Scientist: The target is a YCII-related domain-containing protein from Coemansia, possibly just one domain of it: MSAEAASPPSSAADDVPKKTFVVIVSDFKDAEALNRRLSVRQMHLAEATNRRKKGSLVSGGAILDSHDDGKMVGSALVMRADSKEQIIEMLMSDPYTMGKAWDLDTVQIYPYVEADF

The starting binder is a nanobody, numbered sequentially along its chain: EVQLVESGGGLVQPGGSLRLSCAASGRTSGIRAMGWYRQAPGKGRELVAGIGVLFGTTGYADSVKGRFTISRDNAKNTLYLQMNSLRPEDTAVYYCAFRKFLPEGSPKLYTEYWGQGTLVTVSS

Computed backbone of the complex, before any changes:
Amino acid sequence: MSAEAASPPSSAADDVPKKTFVVIVSDFKDAEALNRRLSVRQMHLAEATNRRKKGSLVSGGAILDSHDDGKMVGSALVMRADSKEQIIEMLMSDPYTMGKAWDLDTVQIYPYVEADF
Amino acid sequence: EVQLVESGGGLVQPGGSLRLSCAASGRTSGIRAMGWYRQAPGKGRELVAGIGVLFGTTGYADSVKGRFTISRDNAKNTLYLQMNSLRPEDTAVYYCAFRKFLPEGSPKLYTEYWGQGTLVTVSS
């Protein structure tokens, strides 16, 4: 039972999300997409840090178009949530989406199990 | 089908405060992310602050962190931006935008709604 602001009664021990997903998303392809990504990158990294502390982000990084040039063209993430729908909601509120870097119409989300070694 | 109306802009002296509001009406179910953007004269539009519905997580551009606070009132379908310690470089038209999750099977994951903008002028 929780009385404050009608909080959900089933919400307990939510520090550890239950399911793991691999997420791949491309940036928009227009000439300004990289500039938009860079303009919100610090906001994105702050959010990523917060999600890592809460356990909803396991790892993440930029996809590059080449090791030689190193231009960022997307992201690959390992995330945890109760469902794919929750993953999509987290991506929709991410600074890279809100700042028009990620093109979420390209997103690929796969159920994932980490190898134990 | 979602209409957004910003209010609260105006002329203010440096160091002053303003509170922007963005009232949403229409078919608001499925809104999952909201943000404030601004566009200064001769510049592109930039994300100022954002908030997610599910986790309530907020983010801020470095230029406004510590001075601006984004918040929402779910019962009134209203997004706010409290702007304190305003500076001349904060002068811009401020826009709100809402992102609505589309049904499964749609060719896109979300659609986006924009307000008309509200002018904030900080005169030195």

Where does it sit?

Colleague: On a mostly helical surface, including target Val40 to Asn50 and Lys84 to Val107, which it meets with all three CDR loops and some framework. Structures and outcomes here are computed predictions, not laboratory measurements. Each variant is compared with the reference, the best design so far.

Scientist: Summarise what p.Arg32Gln, in CDR1, does to binding.

Colleague: Predicted binding drops sharply. Binder Arg32 packs against target Glu89 and Met92 and forms a salt bridge with Glu89. Glutamine is shorter and neutral, so losing that pairing may matter, but the variant has no reliable pose to inspect.

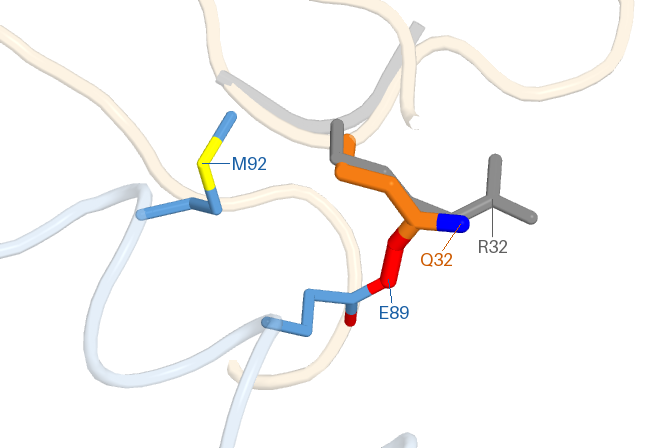
The p.Arg32Gln site with target Glu89 and Met92, showing the old side chain in gray, the new in orange and target residues in blue. Throughout, dashed lines are the polar contacts of just the one model drawn; the discussion ignores those that don't recur across predictions.

Scientist: If we introduce p.Phe55Leu in CDR2, should the binder improve?

Colleague: No, expect no meaningful change. Leucine rests against target Met90 just as phenylalanine does, suggesting that this hydrophobic contact needs no aromatic ring. Phe55 stays.

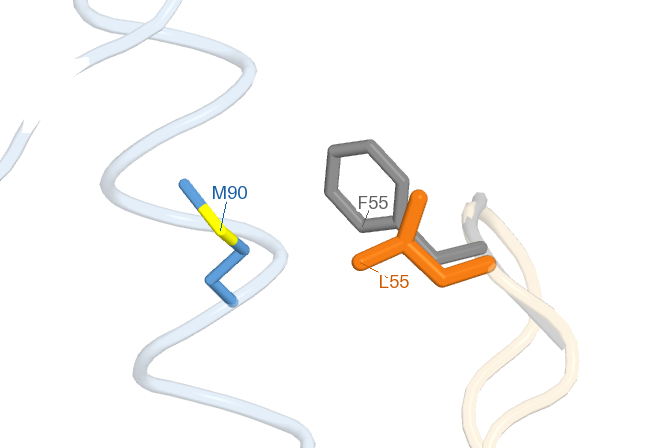
Close-up of p.Phe55Leu with target Met90.

Scientist: True or false: p.Arg32Trp together with p.Pro107Leu, in CDR3, strengthens binding.

Colleague: False; modelled binding gets much weaker. Tryptophan cannot keep the salt bridge to target Glu89, while the original proline only grazes target Asp105. The new placement is uncertain. Removing Arg32 again is a plausible cause, but the two mutations cannot be separated.

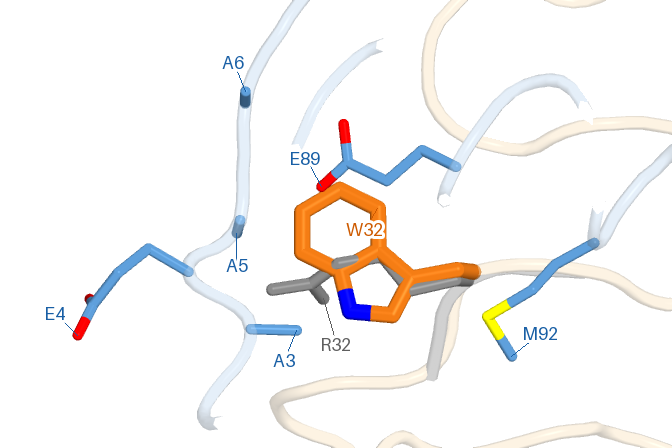
Close-up of p.Arg32Trp with target Glu89, Met92 and Ala3 to Ala6.

Scientist: After p.Phe55Trp, does binding go down?

Colleague: Yes, it is predicted to go down. The binder's contact with target Met90 gives way to an uncertain pose. Since leucine is tolerated, the larger double ring may simply fit poorly.

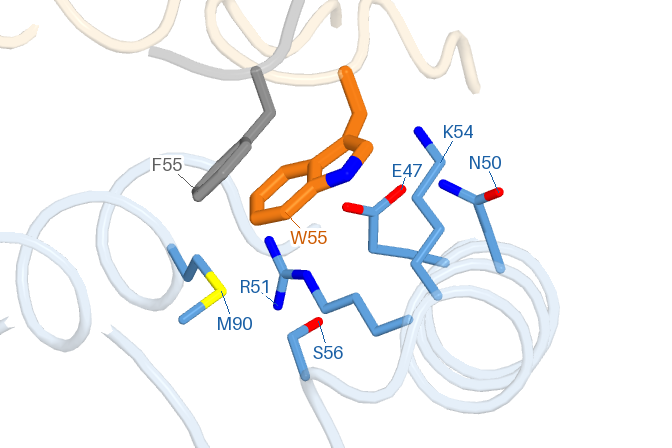
Close-up of p.Phe55Trp with target Glu47, Asn50 and Met90 among its surroundings.

Scientist: Tell me whether p.Glu112Gln, in CDR3, is better or worse than the reference.

Colleague: Far worse, by prediction. Binder Glu112 forms a salt bridge with target Lys100, and with glutamine no dependable arrangement emerges. The two side chains are nearly the same shape, which points to the charge.

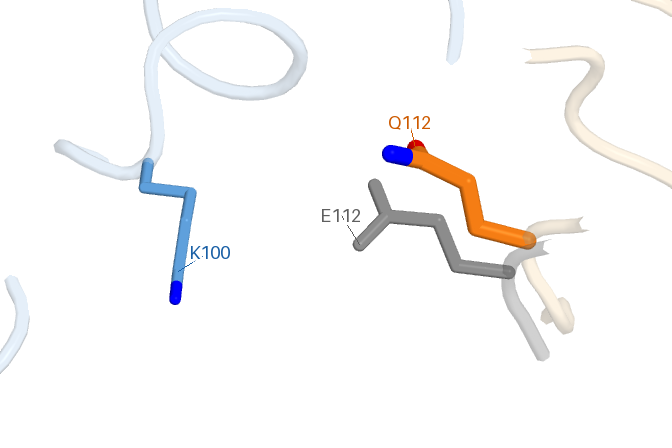
Close-up of p.Glu112Gln with target Lys100.

Scientist: What is the consequence of p.Thr111Tyr, next door?

Colleague: Predicted binding is unaltered. Neither residue touches the target consistently. Binder Glu104 no longer lies near the like-charged target Glu85, but that brings no evident gain, and Thr111 stays.

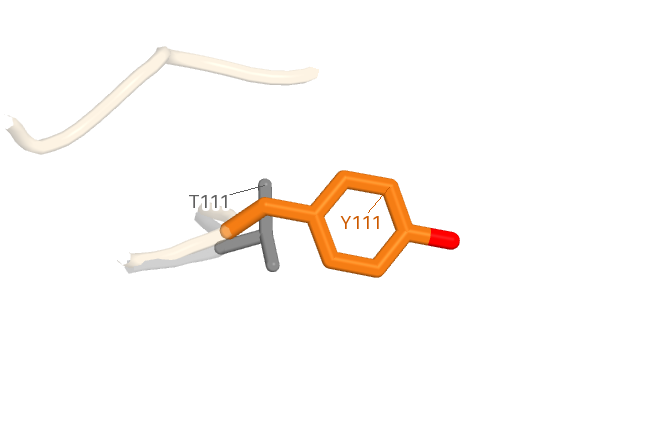
Close-up of p.Thr111Tyr, with no target residue near enough to draw.

Scientist: Should we expect an improvement from p.Ala33Leu, in CDR1?

Colleague: No, expect a steep decline. Binder Ala33 sits against target Ser93, and the leucine variant cannot be placed with confidence. There may be room for little more than a methyl group.

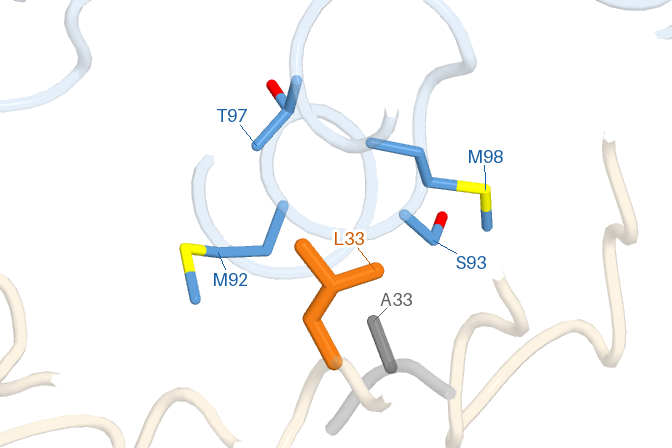
Close-up of p.Ala33Leu with target Met92, Ser93, Thr97 and Met98.

Scientist: True or false: p.Phe101Val, in CDR3, strengthens binding.

Colleague: True, predicted binding improves greatly, and this becomes the reference. Phenylalanine touches target Ile88 and Met92, whereas valine keeps only Met92. Losing a contact does not explain the gain; perhaps the smaller side chain lets the loop settle more comfortably.

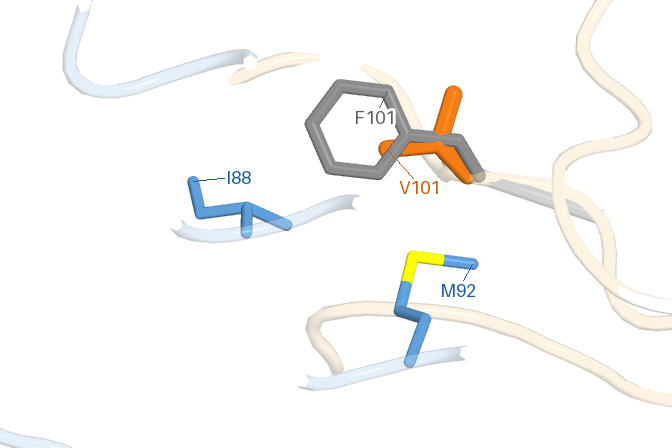
Close-up of p.Phe101Val with target Ile88 and Met92.

Scientist: Does binding fall with p.Leu54Arg, in CDR2?

Colleague: Yes, the prediction falls a long way. Binder Leu54 packs against target Gln86 and Glu89. Arginine trades that packing for a salt bridge with Glu89, which apparently cannot replace a snug nonpolar fit.

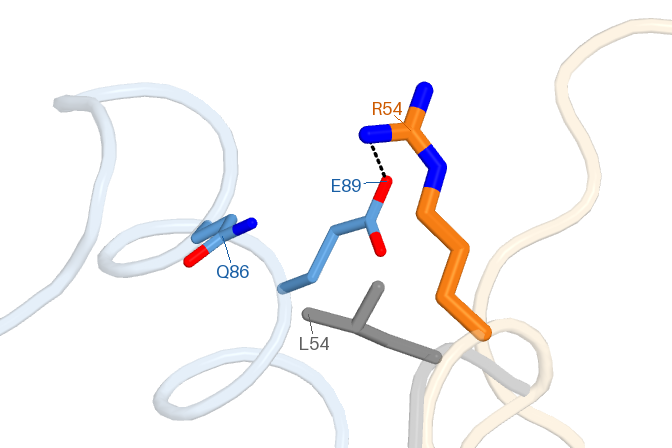
Close-up of p.Leu54Arg with target Gln86 and Glu89.

Scientist: Is p.Ala33Trp better or worse than the reference?

Colleague: Much worse in the model. Alanine fits against target Ser93, whereas tryptophan yields no trustworthy pose. As with leucine, crowding is a reasonable inference.

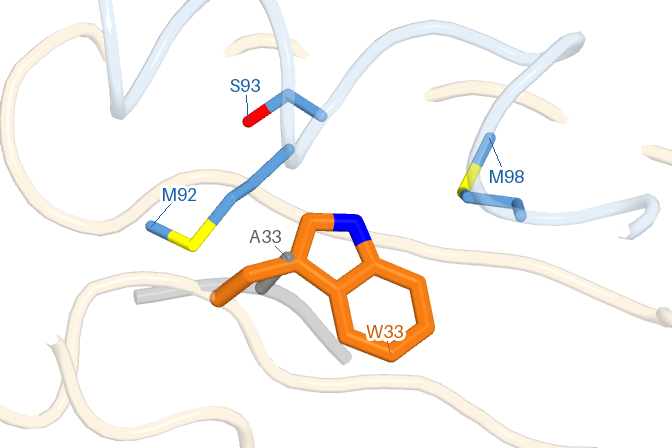
Close-up of p.Ala33Trp with target Met92, Ser93 and Met98.

Scientist: Sum up p.Ala33Pro combined with p.Tyr110Lys, in CDR3.

Colleague: Greatly reduced binding is predicted. Proline loses alanine's contact with target Ser93. Binder Tyr110 lies against target Met92, Thr97 and Leu104; lysine keeps only Met92 and brings a positive charge near target Lys100. Binder Arg32 also lets go of Glu89 and Met92, with binder Arg99 taking over both. Either mutation could be responsible.

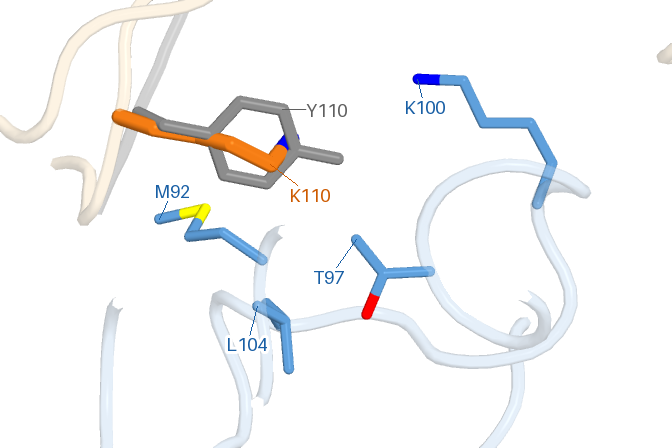
Close-up of p.Tyr110Lys with target Met92, Thr97, Lys100 and Leu104.

Scientist: Would p.Arg99Thr, in CDR3, improve the binder?

Colleague: No, expect a decline. Binder Arg99 packs on target Met98 and hydrogen-bonds to its backbone, although it sits near the like-charged Lys100. Threonine removes that repulsion but merely brushes Met92, and binder Tyr110 loses target Thr97. The lost contacts may outweigh the relief.

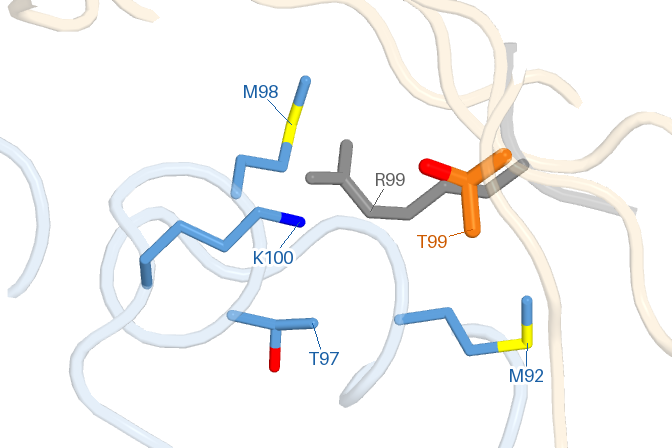
Close-up of p.Arg99Thr with target Met92, Thr97, Met98 and Lys100.

Scientist: True or false: p.Lys108Arg with p.Leu109Phe, both in CDR3, strengthens binding.

Colleague: True, computed binding improves, and both join Val101 in the reference. Arginine preserves lysine's packing and salt bridge with target Asp105. Phenylalanine keeps leucine's contacts with target Ile88 and Leu104 and its backbone hydrogen bond to Asp105, while also reaching Met92 and Val107.

Elsewhere, binder Val53 gains a backbone hydrogen bond to target Glu89, and binder Phe55 gains contact with Gln86 and Glu89, though Arg32 loses its salt bridge. Fuller coverage of the hydrophobic patch is a plausible reason, but neither mutation is tested alone.

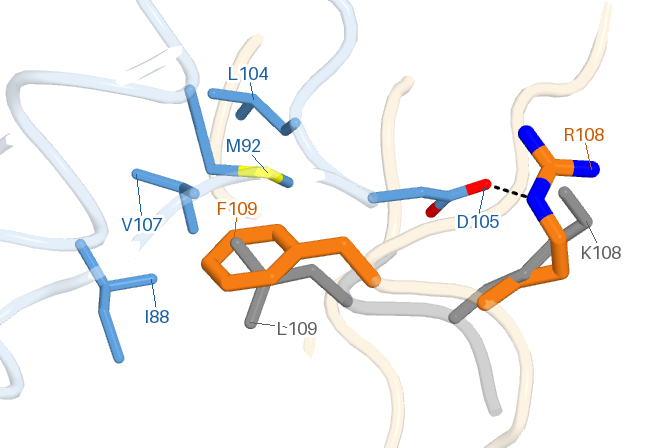
Close-up of p.Lys108Arg and p.Leu109Phe with target Ile88, Met92, Leu104, Asp105 and Val107.

Scientist: Does p.Phe55Met lower binding?

Colleague: No, it stays level in the prediction. Methionine keeps the packing on target Gln86, Glu89 and Met90 and adds a backbone hydrogen bond to Glu89, while binder Leu54 reaches target Glu85. These extras bring no clear benefit, so Phe55 remains.

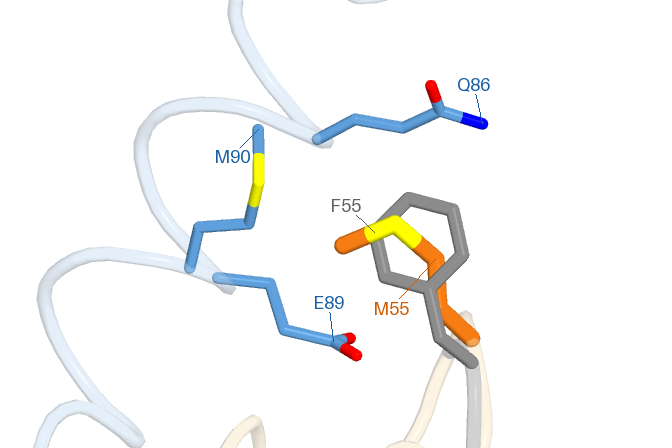
Close-up of p.Phe55Met with target Gln86, Glu89 and Met90.

Scientist: Does p.Arg99Leu leave binding better or worse than the reference?

Colleague: Better, as modelled, so it is kept. Arginine's packing and hydrogen bond at target Met98 give way to light touches on Met92, Thr97 and Met98. Binder Ala33 shifts from Met92 to Met98, Leu54 gains Gln86, Thr57 gains Glu47, and Phe55 loses Glu89.

The contacts at position 99 itself hardly explain this. Leucine may suit the methionine-rich surroundings better than the smaller, polar threonine, but those variants start from different references.

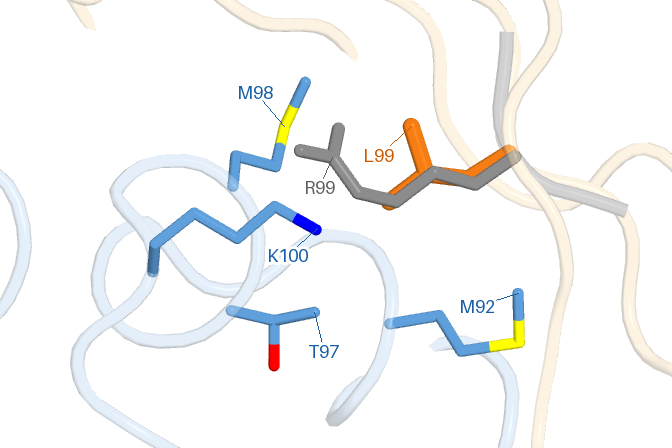
Close-up of p.Arg99Leu with target Met92, Thr97, Met98 and Lys100.

Scientist: Which design comes out best overall?

Colleague: The one carrying p.Arg99Leu, p.Phe101Val, p.Lys108Arg and p.Leu109Phe, all in CDR3. It is predicted to bind far better than the start, with a confidently modelled interface: EVQLVESGGGLVQPGGSLRLSCAASGRTSGIRAMGWYRQAPGKGRELVAGIGVLFGTTGYADSVKGRFTISRDNAKNTLYLQMNSLRPEDTAVYYCAFLKVLPEGSPRFYTEYWGQGTLVTVSS

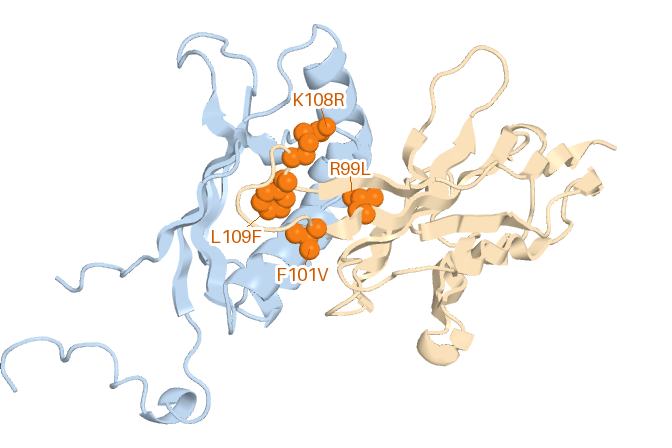
The whole final complex, with the target pale blue, the binder pale orange and side chains that differ from the start as orange spheres.

Scientist: So what does this target want from a binder?

Colleague: The predictions favor hydrophobic coverage around target Met92 and Leu104, supplied by binder Phe109 and Tyr110, with a compact valine at 101 and leucine at 99. Binder Leu54 packs on target Gln86 and Glu89, and position 55 accepts phenylalanine, leucine or methionine against Met90. Framework Tyr37 and Leu47 cover target Met98, though neither is varied.

They also favor complementary charges. In the final model, binder Arg32 again pairs with target Glu89, Arg108 with Asp105, Glu112 with Lys100, and Glu104, also never varied, with Lys84.

They argue against replacing Arg32, neutralising Glu112, enlarging Ala33, or placing arginine at 54, tryptophan at 55 or threonine at 99. Lysine at 110 is suspect too, though it appears only alongside another mutation.